# Designing a minibinder against chorismate mutase

Our target is a chorismate mutase from Sphingomonadaceae, an enzyme that converts chorismate to prephenate on the way to aromatic amino acids. The site is mostly helical, a hydrophobic surface bordered by charged and polar side chains.

The target sequence is: MTDDPLAHWRDQIDEIDGQMVALLAKRFKITTDVGRWKAQNAVAPVDPDRERRQVERLHALASETGLSADFLERFLRIIIDEVVSHHRAIRDEDFEAPSPL

We start from this 78-residue minibinder: SSDDEEDNKRYKRVLKKMLKELDENETDENAELFADLKKIIRKLLKKLDDPDSDMSPEAAMAMFIAIVLMYVMFMFDN

In silico complex, binder last:
Amino acid sequence: MTDDPLAHWRDQIDEIDGQMVALLAKRFKITTDVGRWKAQNAVAPVDPDRERRQVERLHALASETGLSADFLERFLRIIIDEVVSHHRAIRDEDFEAPSPL
Amino acid sequence: SSDDEEDNKRYKRVLKKMLKELDENETDENAELFADLKKIIRKLLKKLDDPDSDMSPEAAMAMFIAIVLMYVMFMFDN
Repeated sequence: MTDDPLAHWRDQIDEIDGQMVALLAKRFKITTDVGRWKAQNAVAPVDPDRERRQVERLHALASETGLSADFLERFLRIIIDEVVSHHRAIRDEDFEAPSPL
Repeated sequence: SSDDEEDNKRYKRVLKKMLKELDENETDENAELFADLKKIIRKLLKKLDDPDSDMSPEAAMAMFIAIVLMYVMFMFDN
């Protein structure tokens, strides 16, 4: 074991980062399956009422955790935008877009 | 320090509540994903309760924040 506590902290953080990336990958796989179902069933990817309710719940979580509500809102927005973009790409694939060639 | 003890108390309280919420909202479709997150949550809880743990306050906070973000991704889906 080194006498450098900064190196030890970096190792712990690297492990946490790896676990987070692995779970993110699993989540996006599930999200891809949902997007295909929505495209096959003509369900729109965007649900503005659900998004509003999620922000309200997020503020409650921010209060409980002591984390910045603004930070959690921006994080959730990034995730939602990525999921919506992925769902729209699946739906457009079903319509067989014209070849650019 | 006393600030670190207060942070650890908050972490434990929130993490235990998250485990309960994950159990209450588990479905066949999310069971594997929730199980993975619950395992990570239990790992941090063990480290917070272990007097021999070499986890720094900074690592505890980083792990807690990562867990909160994963919980947001799972419980605030879309």

The binder's third helix lies against target residues including I16, M20, L23, L61 and F75. Its first helix meets the target's E64 and T65, and its second runs past Q19, K26 and I30. Each trial makes substitutions in the running best and is compared with it. All structures and effects here come from computation rather than experiment.

Trial 1. The E29L, A59V, F74L variant's affinity for the target is estimated to be far higher than that of the starting design. In the second helix, E29 has no steady partner, whereas leucine rests against target I30. In the third, valine at 59 reaches target W9 and Q12, where alanine only grazes Q12, and leucine at 74 keeps phenylalanine's contacts with target L23 and R27. Added hydrophobic contact at both ends of the site plausibly helps, though we cannot divide the credit. All three are carried forward.

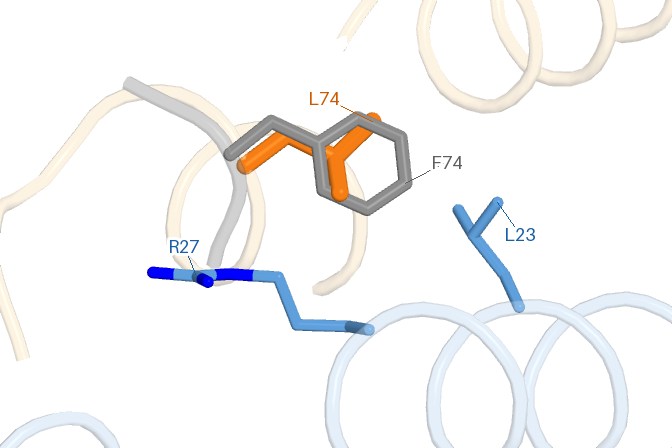
F74L beside target L23 and R27, with the old side chain gray, the new one orange and target residues blue. Throughout, dashed lines are the polar contacts of just the one model drawn; only those that persist from model to model count as bonds in the text.

Trial 2. Variant R10L, L74F, modelled against the target, shows a large loss in affinity. In the first helix, leucine gives up R10's packing against target T65. The restored phenylalanine still meets target L23 and R27, but nearby binder residues L33 and M73 lose touch with L23. This fits a preference for leucine at 74, although the change at 10 could equally be responsible.

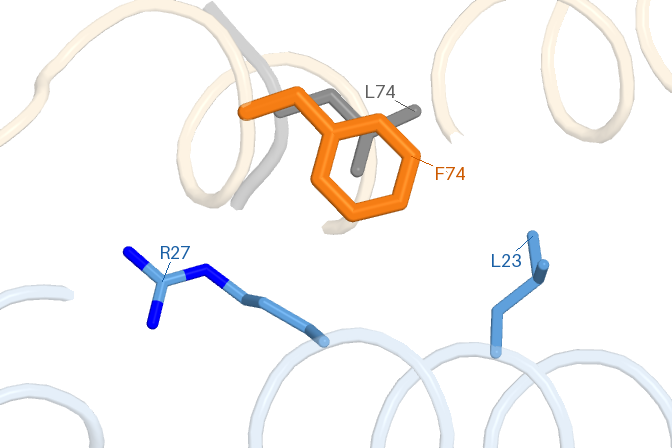
L74F with target L23 and R27.

Trial 3. In the presence of K43S and S56T, predicted binding appears about the same. Serine in the second helix loses K43's salt bridge to target E15, and threonine in the following loop only skims target W9, which S56 lies against. Neither original contact seems decisive, and the running best stays.

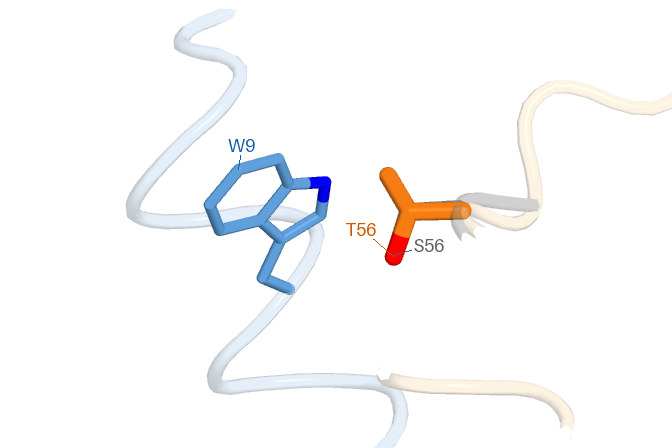
S56T beside target W9.

Trial 4. Note that R10Y with M70L is predicted to weaken affinity greatly. Beforehand, R10 leans on target T65, and M70 in the third helix spans target I16, M20 and L23. The variant cannot be placed reliably on the target, so we have no new contacts to read. Branched leucine may fit less well than flexible methionine, or tyrosine may be unwelcome at 10.

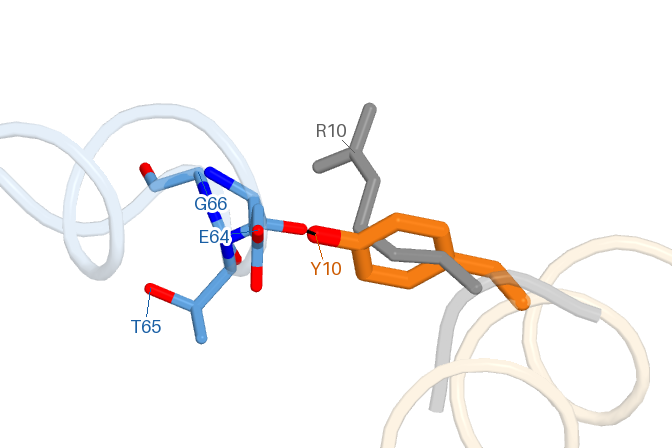
The R10Y position with target E64, T65 and G66.

Trial 5. For V59T with V68I, the prediction amounts to a setback. Both sit in the third helix. Threonine swaps one of valine's methyl groups for a hydroxyl, keeping target Q12 but losing W9. Isoleucine adds a carbon and stays against target T65 and L67, yet loses L61. Even conservative changes in polarity or shape can apparently disturb this face.

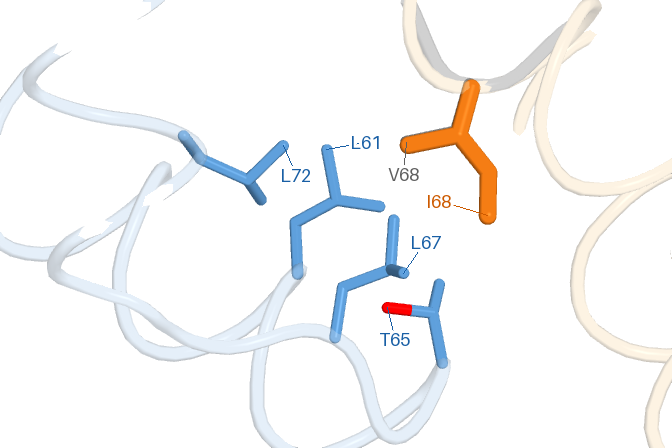
V68I among target L61, T65, L67 and L72.

Trial 6. Against the running best, M18Y with D54P is predicted to make a poorer binder. Position 18, in the first helix, only brushes the target with either side chain. In the loop, D54 touches and hydrogen-bonds to target H8, while proline has no steady contact. That loss, proline's constraint on the backbone or tyrosine's bulk could each contribute.

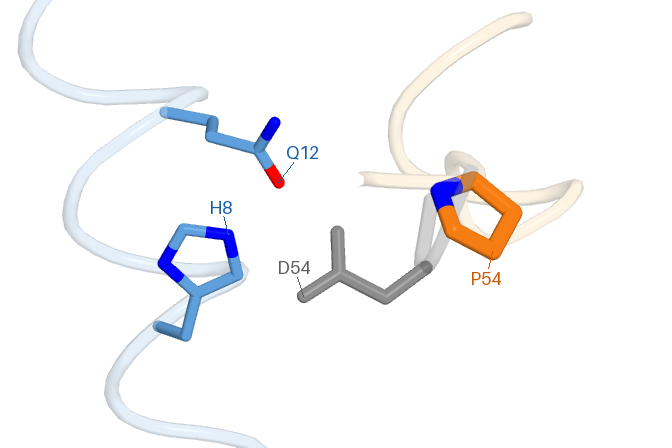
D54P near target H8 and Q12.

Trial 7. The S56P, F64Y variant's affinity is estimated to be higher than that of the running best. Proline keeps serine's contact with target W9 and may steady the loop. In the third helix, tyrosine preserves the ring's packing against target T65 and adds a hydrogen bond to that residue's backbone, a sensible use of its hydroxyl. Elsewhere, binder K47 gains a hydrogen bond to target Q12, while binder D54 loses its bond to H8. We keep both substitutions.

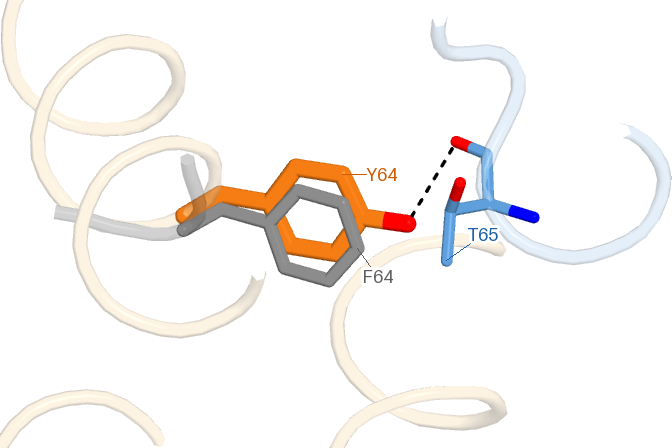
F64Y beside target T65.

Trial 8. Variant A66R, D77T shows a computed gain in affinity. In the third helix, alanine touches only target I16, but arginine stretches along I16, D17 and M20 and forms a salt bridge with D17. Its hydrocarbon stem and charged tip seem well matched to that mixed patch. In the binder's tail, threonine trades aspartate's links to target R50 and Q54, including the R50 salt bridge, for hydrogen bonds to R27 and packing against I79. Both join the running best.

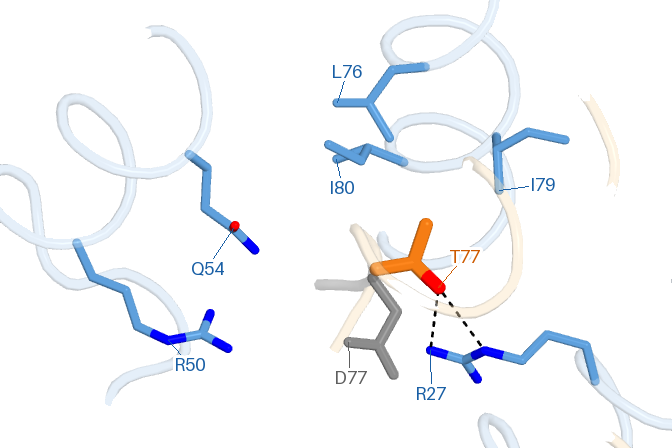
D77T with target R27, R50, Q54 and I79.

Trial 9. With R10E, Y71Q and V72L present, modelled binding appears diminished. Glutamate loses R10's hydrogen bond to the backbone of target E64 and its packing on T65, and brings like charges together. In the third helix, glutamine loses Y71's contact with target L61. Leucine at 72 keeps target F75 and L76 but leaves L58 for the target's L61 and L72. Any of these could account for the decline.

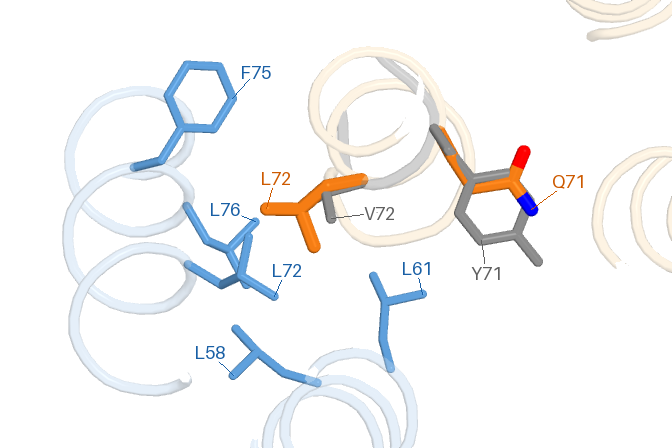
V72L and Y71Q with target L58, L61, L72, F75 and L76.

Trial 10. We note that K43F, R66Y and V72M together weaken predicted affinity sharply. Phenylalanine gives up the salt bridge to target E15. Tyrosine covers the same patch as R66, but offers target D17 a hydrogen bond in place of a salt bridge. Methionine at 72, like leucine before it, loses target L58. Since removing K43 is tolerated in trial 3, positions 66 and 72 are the likelier causes.

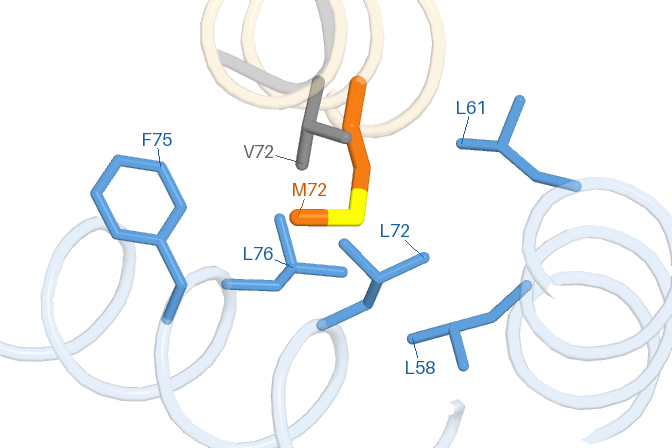
V72M among target L58, L61, L72, F75 and L76.

Trial 11. In summary, Y64N with M73F is a predicted step backward. Short asparagine loses both the packing and the hydrogen bond that tyrosine makes with target T65. Near the end of the third helix, phenylalanine keeps target L24 and I79 and gains R27, but loses L23 and F75. A rigid ring may follow this surface less closely than methionine does.

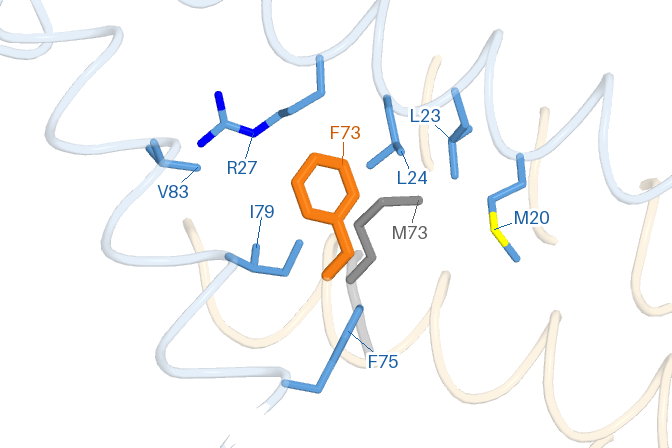
M73F with target L23, L24, R27, F75 and I79.

Trial 12. Against the running best, E26A with T77V is predicted to leave the binder essentially unchanged. Loop position 26 has no steady target contact either way. Valine at 77 loses threonine's side-chain hydrogen bond to target R27, but keeps the backbone bond and the packing against I79. The hydroxyl therefore looks dispensable. Neither substitution is adopted.

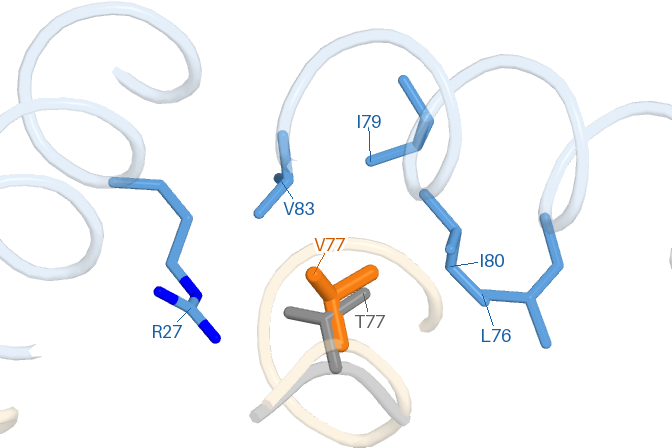
T77V beside target R27 and I79.

Trial 13. The affinity of the A62M, Y64Q, R66L variant is estimated to be far below that of the running best. No trustworthy bound arrangement emerges, so we can reason only from the old contacts. Leucine cannot reproduce R66's salt bridge with target D17, and glutamine lacks the ring that lies on target T65. Methionine might also crowd the spot where A62 just reaches target I13.

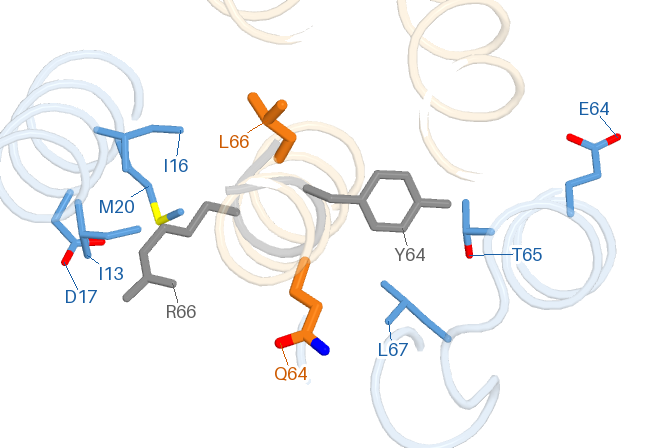
R66L and Y64Q, laid onto the earlier design's pose, with target I16, D17, M20 and T65.

Trial 14. Variant K47E, M61K, I65T, modelled against the target, shows no real change in affinity. Glutamate at 47 still touches target W9 but loses the hydrogen bond to Q12, which binder K43 takes up, perhaps in compensation. Binder position 61 has no steady contact before or after, and threonine at 65 loosens the contact with target L67. These positions seem tolerant, and the running best stands.

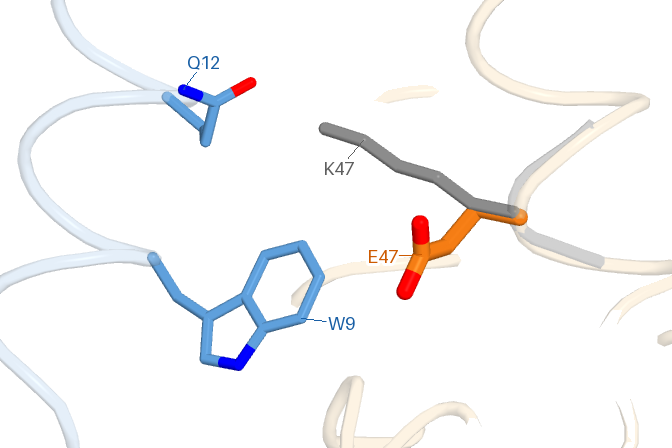
K47E with target W9 and Q12.

Trial 15. In the presence of V59A, R66A and L74M, computed binding appears reduced. Alanine at 59 keeps target I13 but no longer reaches W9. Alanine at 66 keeps only target I16, giving up M20 and the D17 salt bridge. Methionine at 74 holds target L23 and adds R27, so the two shortened side chains offer the more natural explanation.

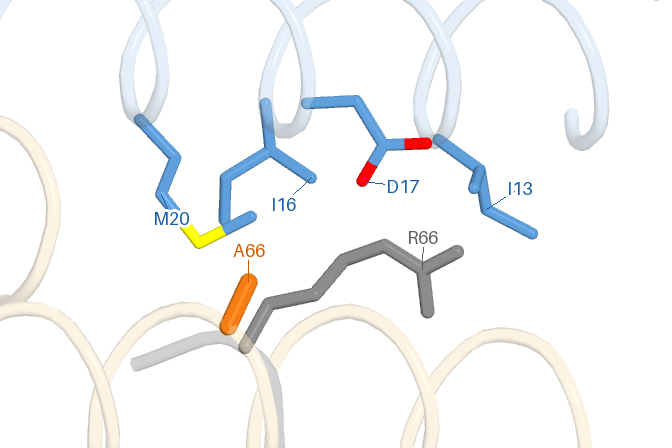
R66A with target I13, I16, D17 and M20.

Trial 16. Note that K43I, Y71K and N78H together are expected to lower affinity. Isoleucine drops the salt bridge to target E15, and the binder's last residue makes only glancing contact as asparagine or histidine. Lysine at 71, like glutamine in trial 9, loses target L61. That recurrence suggests the tyrosine ring is useful against this leucine, though neither trial isolates it.

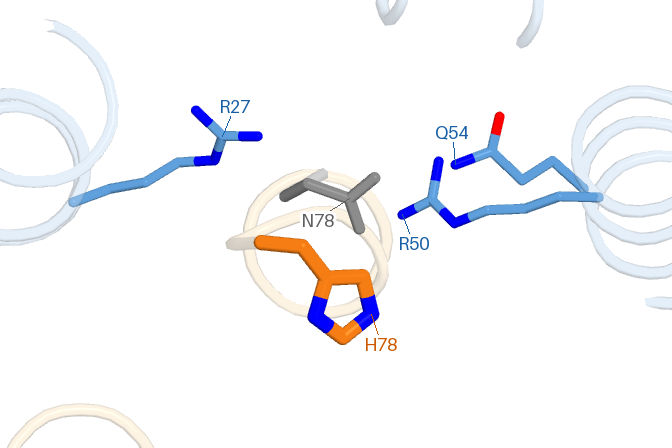
N78H near target R27, R50 and Q54.

Trial 17. For M55W with R66N, the computed verdict is a large setback. Tryptophan in the loop lies against target W9, as methionine does. Asparagine still touches target I16 and M20, but replaces the D17 salt bridge with a hydrogen bond, and binder M63 loses target Q12 and I13. As with tyrosine, a neutral partner for D17 seems a poor replacement for arginine, although tryptophan's bulk may also matter.

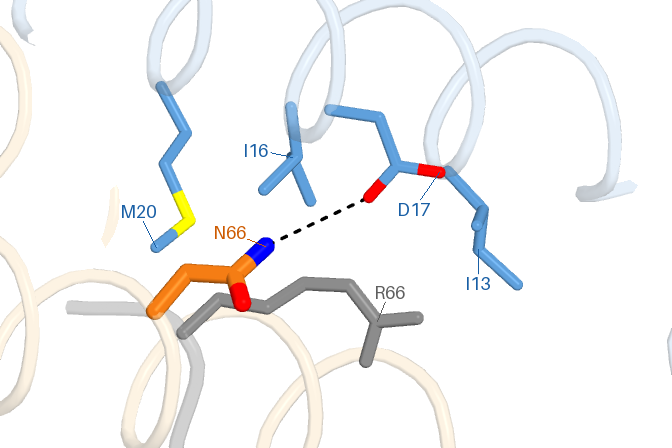
R66N with target I13, I16, D17 and M20.

Trial 18. Against the running best, I40S, P56R and L74E are predicted to make a much poorer binder. In the second helix, serine exchanges I40's packing against target I16 and Q19 for a hydrogen bond to Q19. Arginine at 56 loses target W9. Glutamate at 74 still meets target L23, but holding a charge against a hydrophobic side chain is probably costly.

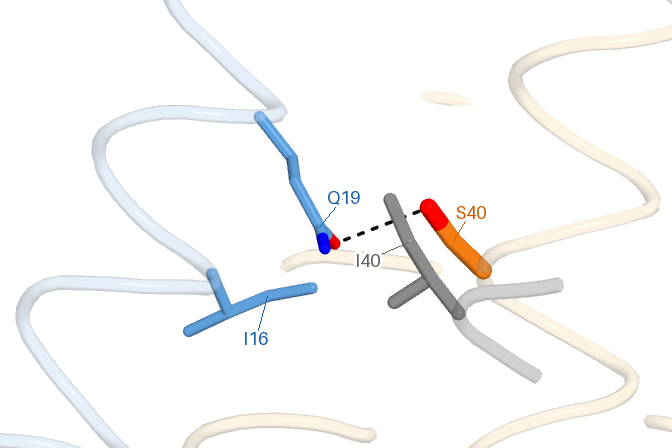
I40S beside target I16 and Q19.

Trial 19. The I40D, M63L variant's affinity is estimated to be close to that of the running best. Aspartate at 40 loses target I16 and scarcely reaches Q19. In the third helix, leucine keeps methionine's contacts with target I13 and I16 while losing Q12. Isoleucine at 40 thus seems dispensable, which points toward positions 56 or 74 for the previous trial's loss. Neither substitution is kept.

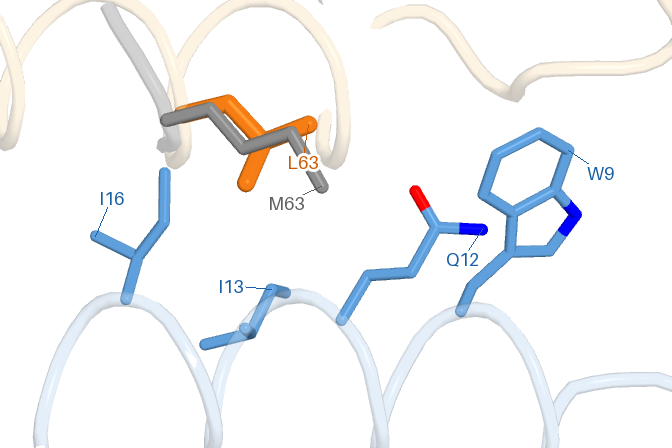
M63L among target W9, Q12, I13 and I16.

The best design overall comes from trial 8. It carries E29L, S56P, A59V, F64Y, A66R, F74L and D77T, and is predicted to bind far better than the start, with a confidently modelled interface.

Its sequence is: SSDDEEDNKRYKRVLKKMLKELDENETDLNAELFADLKKIIRKLLKKLDDPDSDMPPEVAMAMYIRIVLMYVMLMFTN

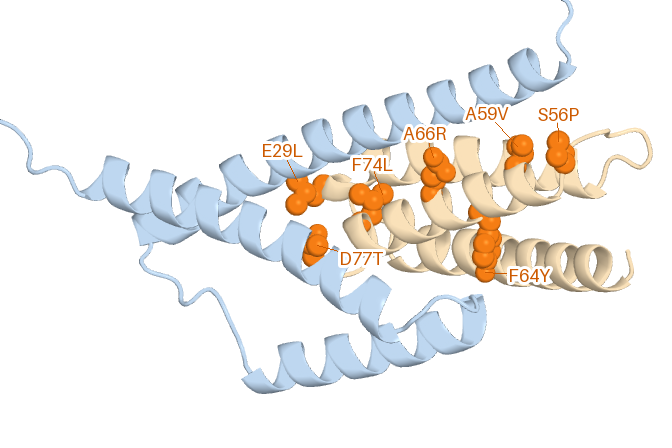
The final complex, with the target pale blue, the binder pale orange and side chains that differ from the start as orange spheres.

So what does this target want? The predictions favor a closely fitted hydrophobic third helix: valine at 59 against target W9 and I13, valine at 68 against target T65 and L67, and valine at 72 against target L58, F75 and L76. They favor flexible methionines at 70 and 73 and leucine at 74 around target L23, with tyrosine at 71 on target L61. Binder L69 and F76 also contribute to this surface, but are never varied.

Around that core, the favored design has arginine at 66 pairing with target D17, tyrosine at 64 bonding to the backbone of target T65, and arginine at 10 beside target E64 and T65. Leucine at 29 covers target I30, proline at 56 rests on target W9, and either threonine or valine at 77 suits target R27 and I79. Binder positions 40, 43, 47, 63 and 65 accept at least some change.

Because substitutions always come in groups, these preferences are inferences. With that caution, the predictions argue against replacing the binder's arginines at 10 and 66, enlarging its valines at 68 and 72, removing its rings at 64 and 71, or putting a charge at 74.